User: The surface at issue is a patch of the DUF4174 domain-containing protein from Rhodonellum: a methionine-rich helix near its start, a stretch around D47 to K54, and a loop from S66 to T74. A three-helix-plus minibinder covers it.
Target: MGLYWMILAMMMMAGQDNDLKLEDLKWKNRVVLFFPEGGEQELDFTDSLLLEMKDRKLALFVFEGSPFTNHEKTFSLNEIDQLQKRYQMGSTKSCWVLIGLDGGVKLRREGNLDMDLVFKTIDSMPMRVSEKKEISSITIQLIYY
Starting binder: MLREIIKKFNEVYKEFKKEYGSNPEFKPLLPLMRLYFYSKFVNKNLGKKKDEATLEDLEKFLEKMKELIKWALGEEYAEFFEKFKERFLKALQ
What holds the two together at first?

Expert: Mostly the binder's second helix. Y38 packs on the target's F45, L50 and F68, L35 on P67 and F68, and K40 forms a salt bridge with D17. On helix 1, R3 pairs with D47 and K17 with E40. All of this, binding effects included, comes from computation; nothing has been measured.

User: Is this binder predicted to be improved by R3L with L32Q? R3, on helix 1, packs on and salt-bridges D47; L32, on helix 2, only grazes I7.

Expert: It appears not; predicted binding worsens greatly, and the starting design stays the best. The model finds no reliable placement, so there are no new contacts to read. L3 cannot pair with D47's charge, and Q32 puts a polar group near nonpolar I7; either could contribute.

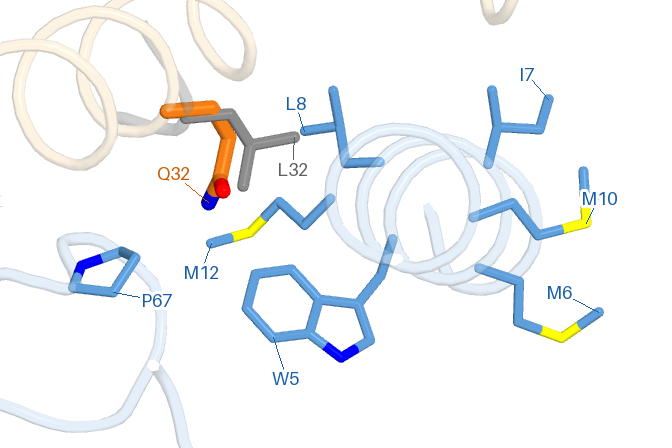
L32Q, with the old side chain in gray, the new one in orange and target residues including I7, M10 and P67 in blue. Dashes in these pictures mark polar contacts in a single prediction; a bond that most other predictions lack is treated as absent in the text.

User: Does S39D, together with W71M, improve predicted complementarity with the target? S39, mid-helix 2, hydrogen-bonds to the backbone of H71; W71, on helix 3, lightly meets A14.

Expert: No, predicted binding is far worse, and the starting design is kept. Again no dependable pose emerges. D is larger than S, which may not suit a close contact with the loop, but W71M could also be responsible.

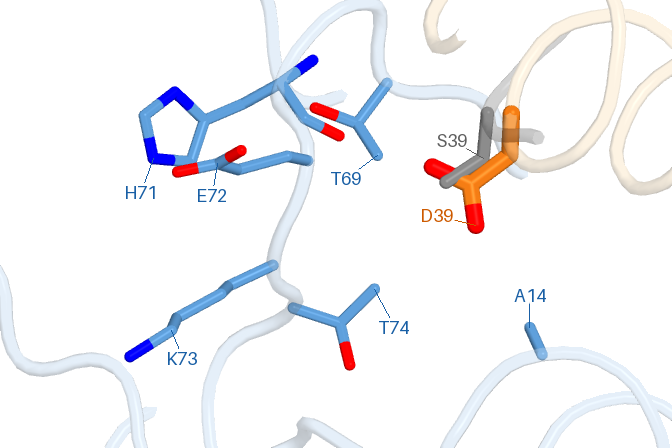
S39D on helix 2, beside target residues T69, H71 and E72.

User: Consider R3K, K17H, E25V and R34T together. Do they raise, lower or preserve predicted binding? R3 pairs with D47 and K17 with E40. R34 hydrogen-bonds to the backbone of L43 and packs on F45, while E25 has no steady contact.

Expert: They lower it, by a large predicted margin, so the starting design remains the base. The interface cannot be placed with confidence. K3 keeps a positive charge, but H17 is mostly uncharged and T34 is short and neutral, so lost charge is a plausible cause. The four are not separated.

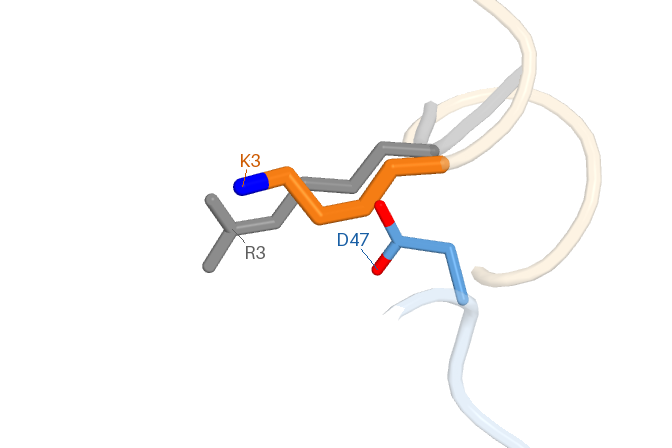
R3K near target residue D47, with the variant laid onto the pose of the design it was made from.

User: Is the binder predicted to be improved by P31D with R34Q? Both sit on helix 2: P31 packs on P67, and R34 has the L43 and F45 contacts just described.

Expert: It appears not; predicted binding worsens, and the starting design stands. D31 still packs on P67. Q34 hydrogen-bonds to S66 and to the backbone of P67, while K17 and K27 gain hydrogen bonds to S66 and the backbone of G65. These contacts don't explain the loss. A charged D against nonpolar P67 is one possible cost.

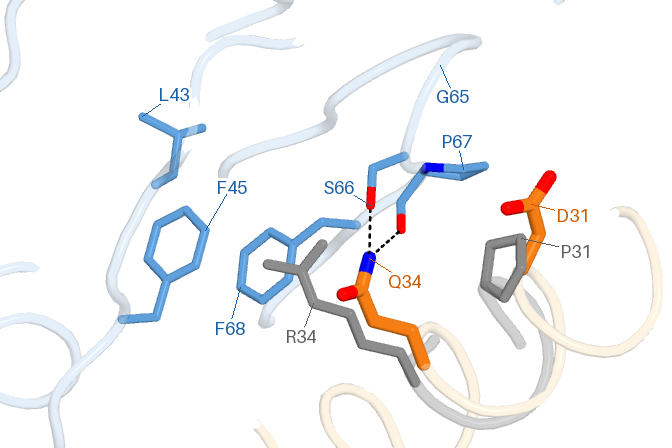
P31D and R34Q, facing target residues F45, S66, P67 and F68.

User: Does R3K with P31G improve predicted complementarity? R3 packs on and salt-bridges D47; P31 packs on P67.

Expert: Yes, predicted binding improves, and this variant becomes the best design so far. K3 still packs on D47, though without a listed salt bridge, and G31 hardly meets P67. Y13 and K17 now hydrogen-bond to S66, and R34 to its backbone. Less bulk at 31 may allow this, but the two substitutions arrive together.

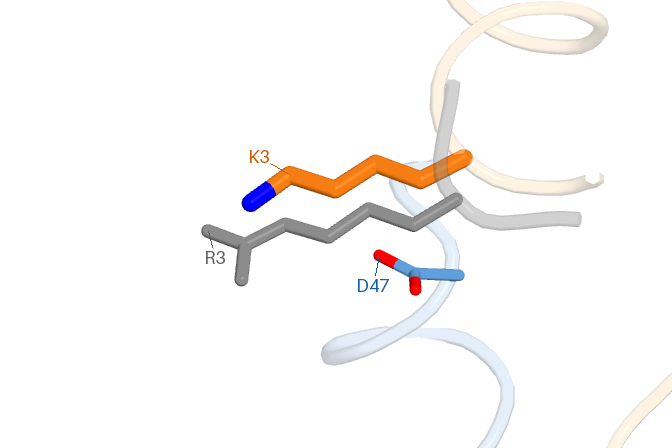
R3K on helix 1, beside target residue D47.

User: Consider R34Q with N43A. Does the pair raise, lower or preserve predicted binding? R34 now hydrogen-bonds to the backbone of S66 and P67 and packs on F68; N43, further along helix 2, packs on E72.

Expert: It preserves it, by prediction, so the best design so far is unchanged. Q34 still hydrogen-bonds to S66 and the backbone of P67, A43 still packs on E72, and K44 joins it there. Y13 and K17 lose S66, and L35 loses T69. Q is polar like R, which may be why the swap is tolerated here.

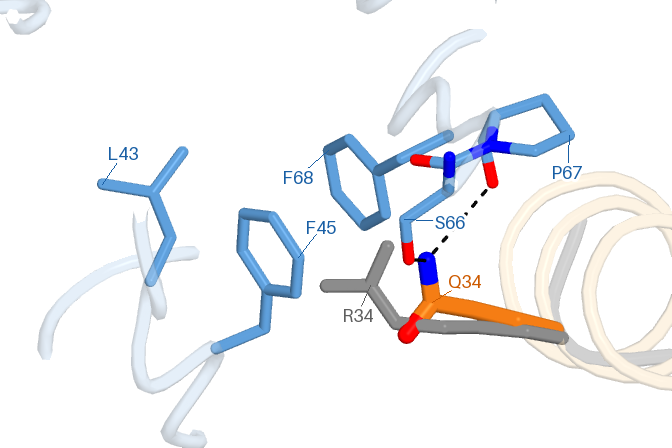
R34Q on helix 2, near target residues S66, P67 and F68.

User: Is the binder predicted to be improved by P28V with Y38T? P28, early in helix 2, packs on Y4; Y38 packs on F45, L50 and F68.

Expert: It appears not; predicted binding falls sharply, and the pair is dropped. The whole pose shifts. T38 keeps L50 and F68 but loses F45, and V28 leaves Y4 for faint contact with I7 and G65. T lacks Y's aromatic ring and bulk, a likely weakness in this greasy pocket, though P28V may add to it.

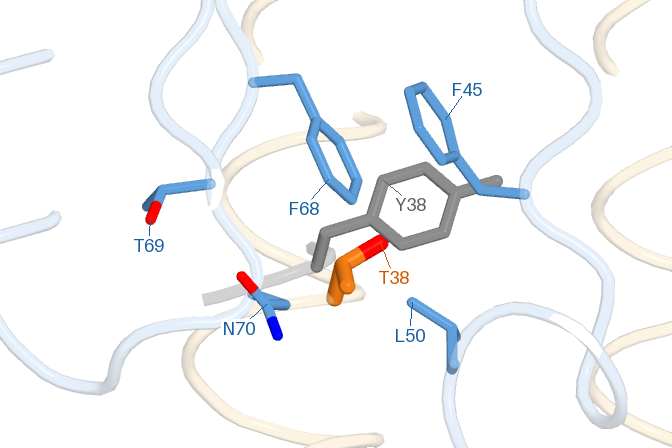
Y38T on helix 2, among target residues F45, L50 and F68.

User: Does I6V with S39N improve predicted complementarity? I6, on helix 1, packs on D47. S39's side chain hydrogen-bonds to the backbone of H71 and E72, and its own backbone bonds with T69's.

Expert: No, predicted binding is far worse, and the best design so far stays. No trustworthy pose results. N, like the D tried earlier, is larger than S, so position 39 may have little spare room. I6V is a milder change, but it isn't tested apart.

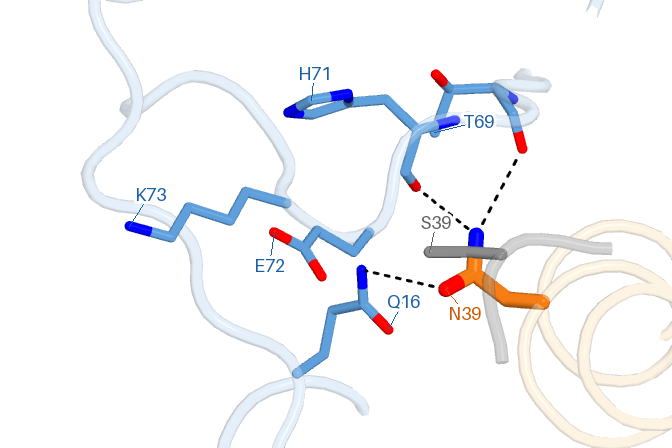
S39N on helix 2, near target residues T69, H71 and E72.

User: Consider Y13N, R34L, K40R and A72F. Do they raise, lower or preserve predicted binding? Y13 hydrogen-bonds to S66, and R34 to the backbone of S66 and P67. K40 salt-bridges D17 and hydrogen-bonds to the backbone of E72. A72, on helix 3, skims M10 and M11.

Expert: They lower it, with a large predicted loss, and nothing is carried forward. The model settles on no clear pose. K40R keeps the positive charge, whereas R34L gives up a polar group and A72F adds much bulk. Those two look the likelier problems, but the set can't be untangled.

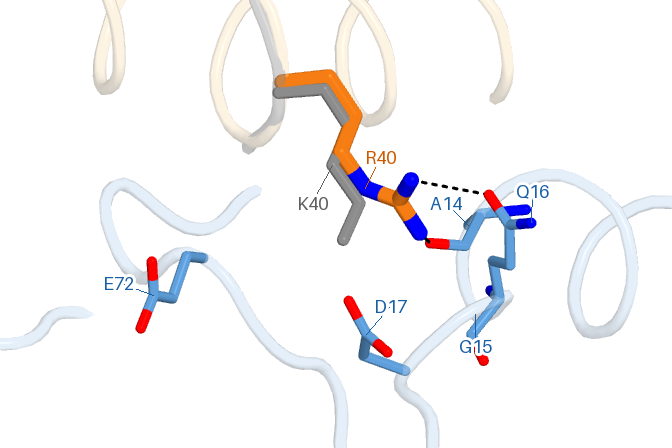
K40R on helix 2, near target residues D17 and E72.

User: Is the binder predicted to be improved by P28A with L68Q? P28 packs on Y4; L68, on helix 3, packs on M11 and Q16.

Expert: It appears so, and this becomes the best design so far. A28 packs on W5 instead of Y4, while Q68 only brushes M13. L46 also loses a hydrogen bond from its backbone to K54. The contacts alone don't explain the predicted gain, nor which substitution brings it.

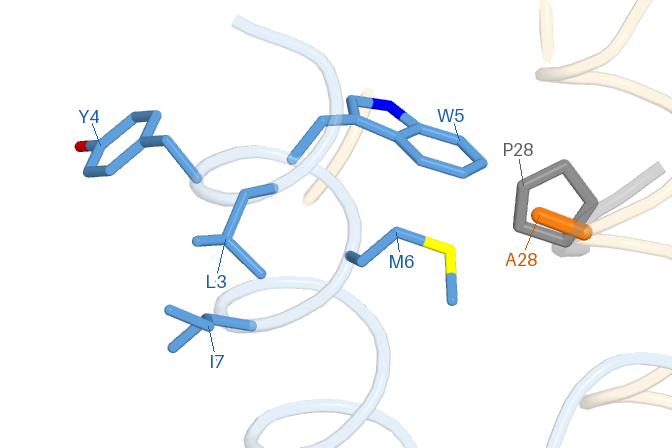
P28A on helix 2, near target residues Y4 and W5.

User: Does K3R with Q68S improve predicted complementarity? K3 packs on D47, and Q68 touches M13 lightly.

Expert: No, predicted binding is about unchanged, and the best design so far is kept. R3 packs on D47 and regains the salt bridge, and S68 packs on M13. Both K and R are positive beside an acidic residue, which may be why they serve about equally.

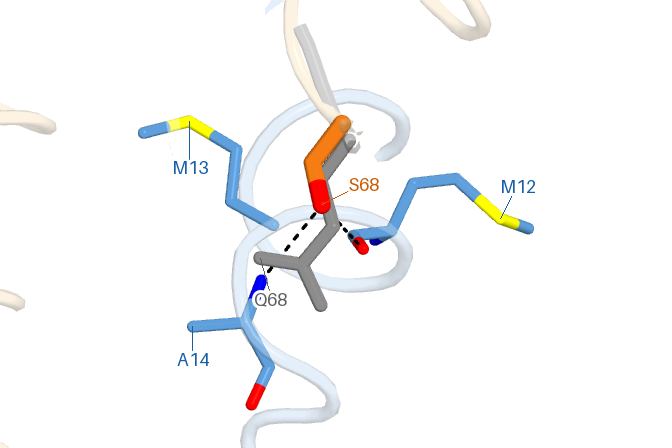
Q68S on helix 3, near target residue M13.

User: Consider E25Q with F81V. Does the pair raise, lower or preserve predicted binding? E25, at the start of helix 2, lightly touches W5; F81, on helix 4, doesn't steadily meet the target.

Expert: It lowers predicted binding, so the pair is set aside. Q25 packs on W5, and L46's backbone regains its bond to K54. But R34 loses the backbone of P67, L35 loses T74, and S39 loses its backbone bond with T69. Those losses fit the result, though they don't show which substitution causes them.

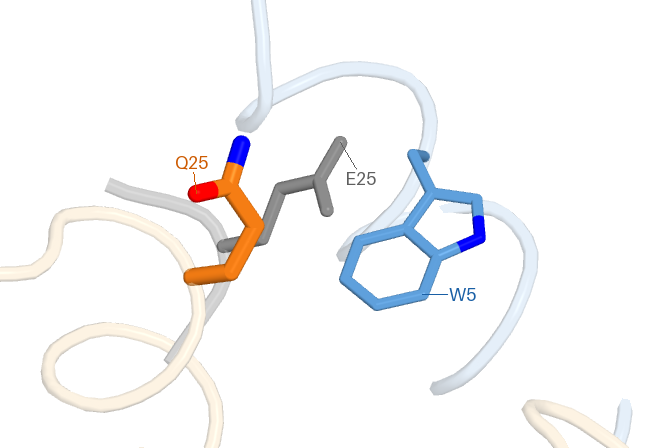
E25Q on helix 2, beside target residue W5.

User: Is the binder predicted to be improved by L29Q, K50S, A53L and F88L? L29, on helix 2, just reaches W5; the other three have no steady target contact.

Expert: It appears so, and this set becomes the best design so far. Q29 packs on M6 and M10. Nearby, L32 gains I7, Y36 gains M10 and I69 gains M13. Q is long enough to lie against the methionines, which may help. The other three still don't touch the target, but an indirect effect can't be excluded.

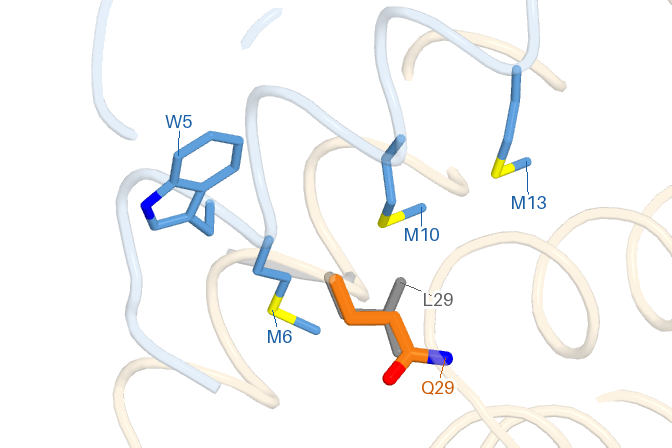
L29Q on helix 2, near target residues W5, M6 and M10.

User: Does E25F with L35E improve predicted complementarity? E25 now packs on M6, and L35 on P67, F68, T69 and T74.

Expert: No, predicted binding worsens, and the best design so far holds. F25 packs on G2 and L3. E35 keeps P67 and F68 but loses both threonines, and Q29 and Y36 lose M10. A charged E is a poor match for nonpolar P67 and F68, though E25F may share the blame.

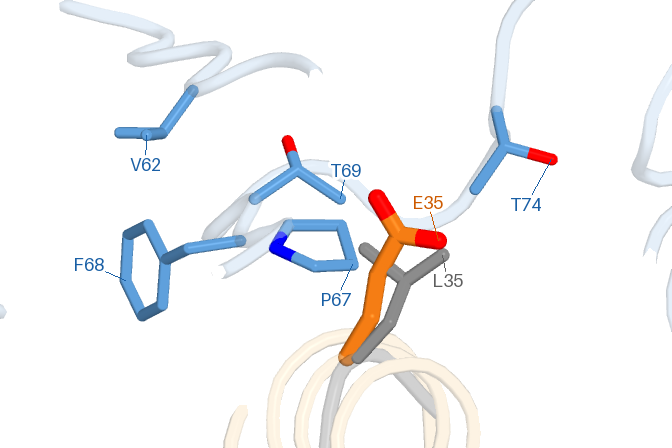
L35E on helix 2, against target residues P67, F68, T69 and T74.

User: Consider Q29F with L32E. Does the pair raise, lower or preserve predicted binding? Q29 packs on M6 and M10, and L32 on I7 and M10.

Expert: It lowers it, by a wide predicted margin, and isn't kept. Both new residues touch the same target residues as before, and R34 and K17 gain contacts around S66. However, Y36 loses M10 and E25 loses M6. A charge at 32 against nonpolar I7 and M10 is a likely cost, but Q29F isn't ruled out.

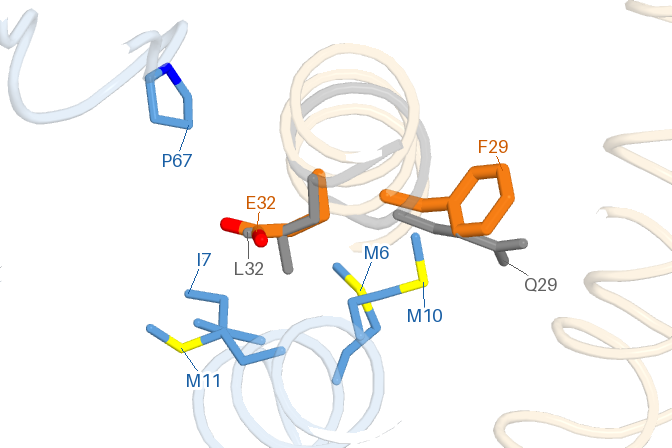
Q29F and L32E on helix 2, over target residues M6, I7 and M10.

User: Is the binder predicted to be improved by L35Y with K40S? L35 packs on P67, F68, T69 and T74. K40 packs on and salt-bridges D17, and hydrogen-bonds to the backbone of E72.

Expert: It appears not; predicted binding drops heavily, and the best design so far remains. Y35 keeps all four of L35's contacts, but S40 makes none. Q29 and Y36 also lose contacts at M10, and E25 loses M6. Losing the positive charge facing D17 is the likeliest reason, though the pair isn't split.

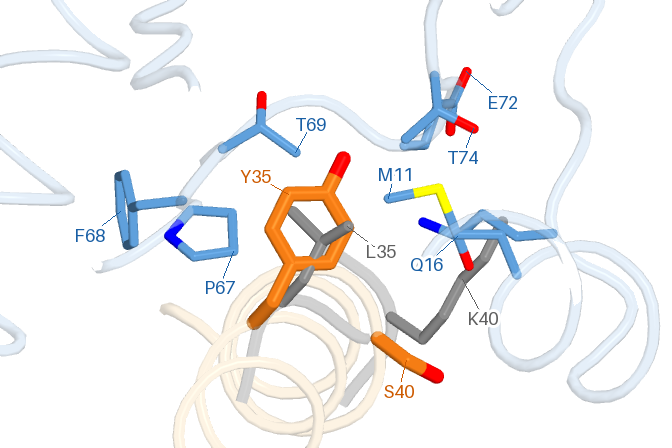
L35Y and K40S on helix 2, near target residues P67, F68, T69 and E72.

User: Which design ends up best, and what does this target want from a binder?

Expert: The best is the one carrying R3K, P28A, L29Q, P31G, K50S, A53L, L68Q and F88L, predicted to bind far better than the start.
Final binder: MLKEIIKKFNEVYKEFKKEYGSNPEFKAQLGLMRLYFYSKFVNKNLGKKSDELTLEDLEKFLEKMKEQIKWALGEEYAEFFEKFKERLLKALQ

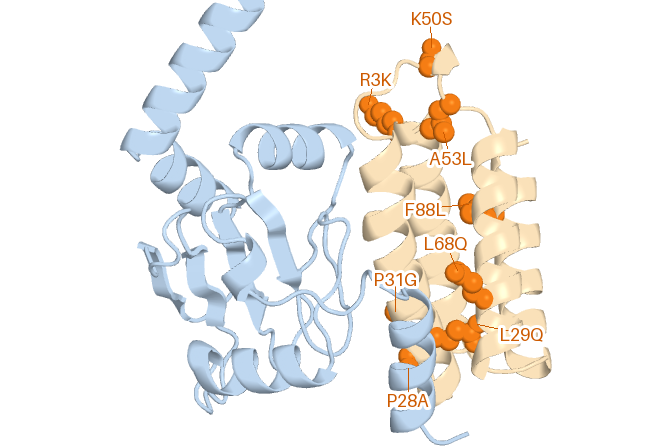
The whole final complex, with the target in pale blue, the binder in pale orange and the side chains that differ from the start as orange spheres.

The predictions favor a second helix that carries most of the interface. Its nonpolar face should stay nonpolar: L32 over I7 and M10, and L35 over P67 and F68, since variants with polar or charged groups there do worse. Y38 should probably stay aromatic, to fill the space between F45, L50 and F68. Y36, I69, A72 and L73 also cover the methionine-rich helix, where Q29 fits too.

Around that core, charge matters. K40 faces D17 and K17 faces E40, so keep both positive; at position 3, K or R appears to suit D47. Position 34 seems to want a polar side chain that reaches S66 and P67, and position 39 a small serine. Avoid acids over the nonpolar patch and larger residues at 39. Most of these substitutions were tested in groups, so each lesson is a lead, not a proof.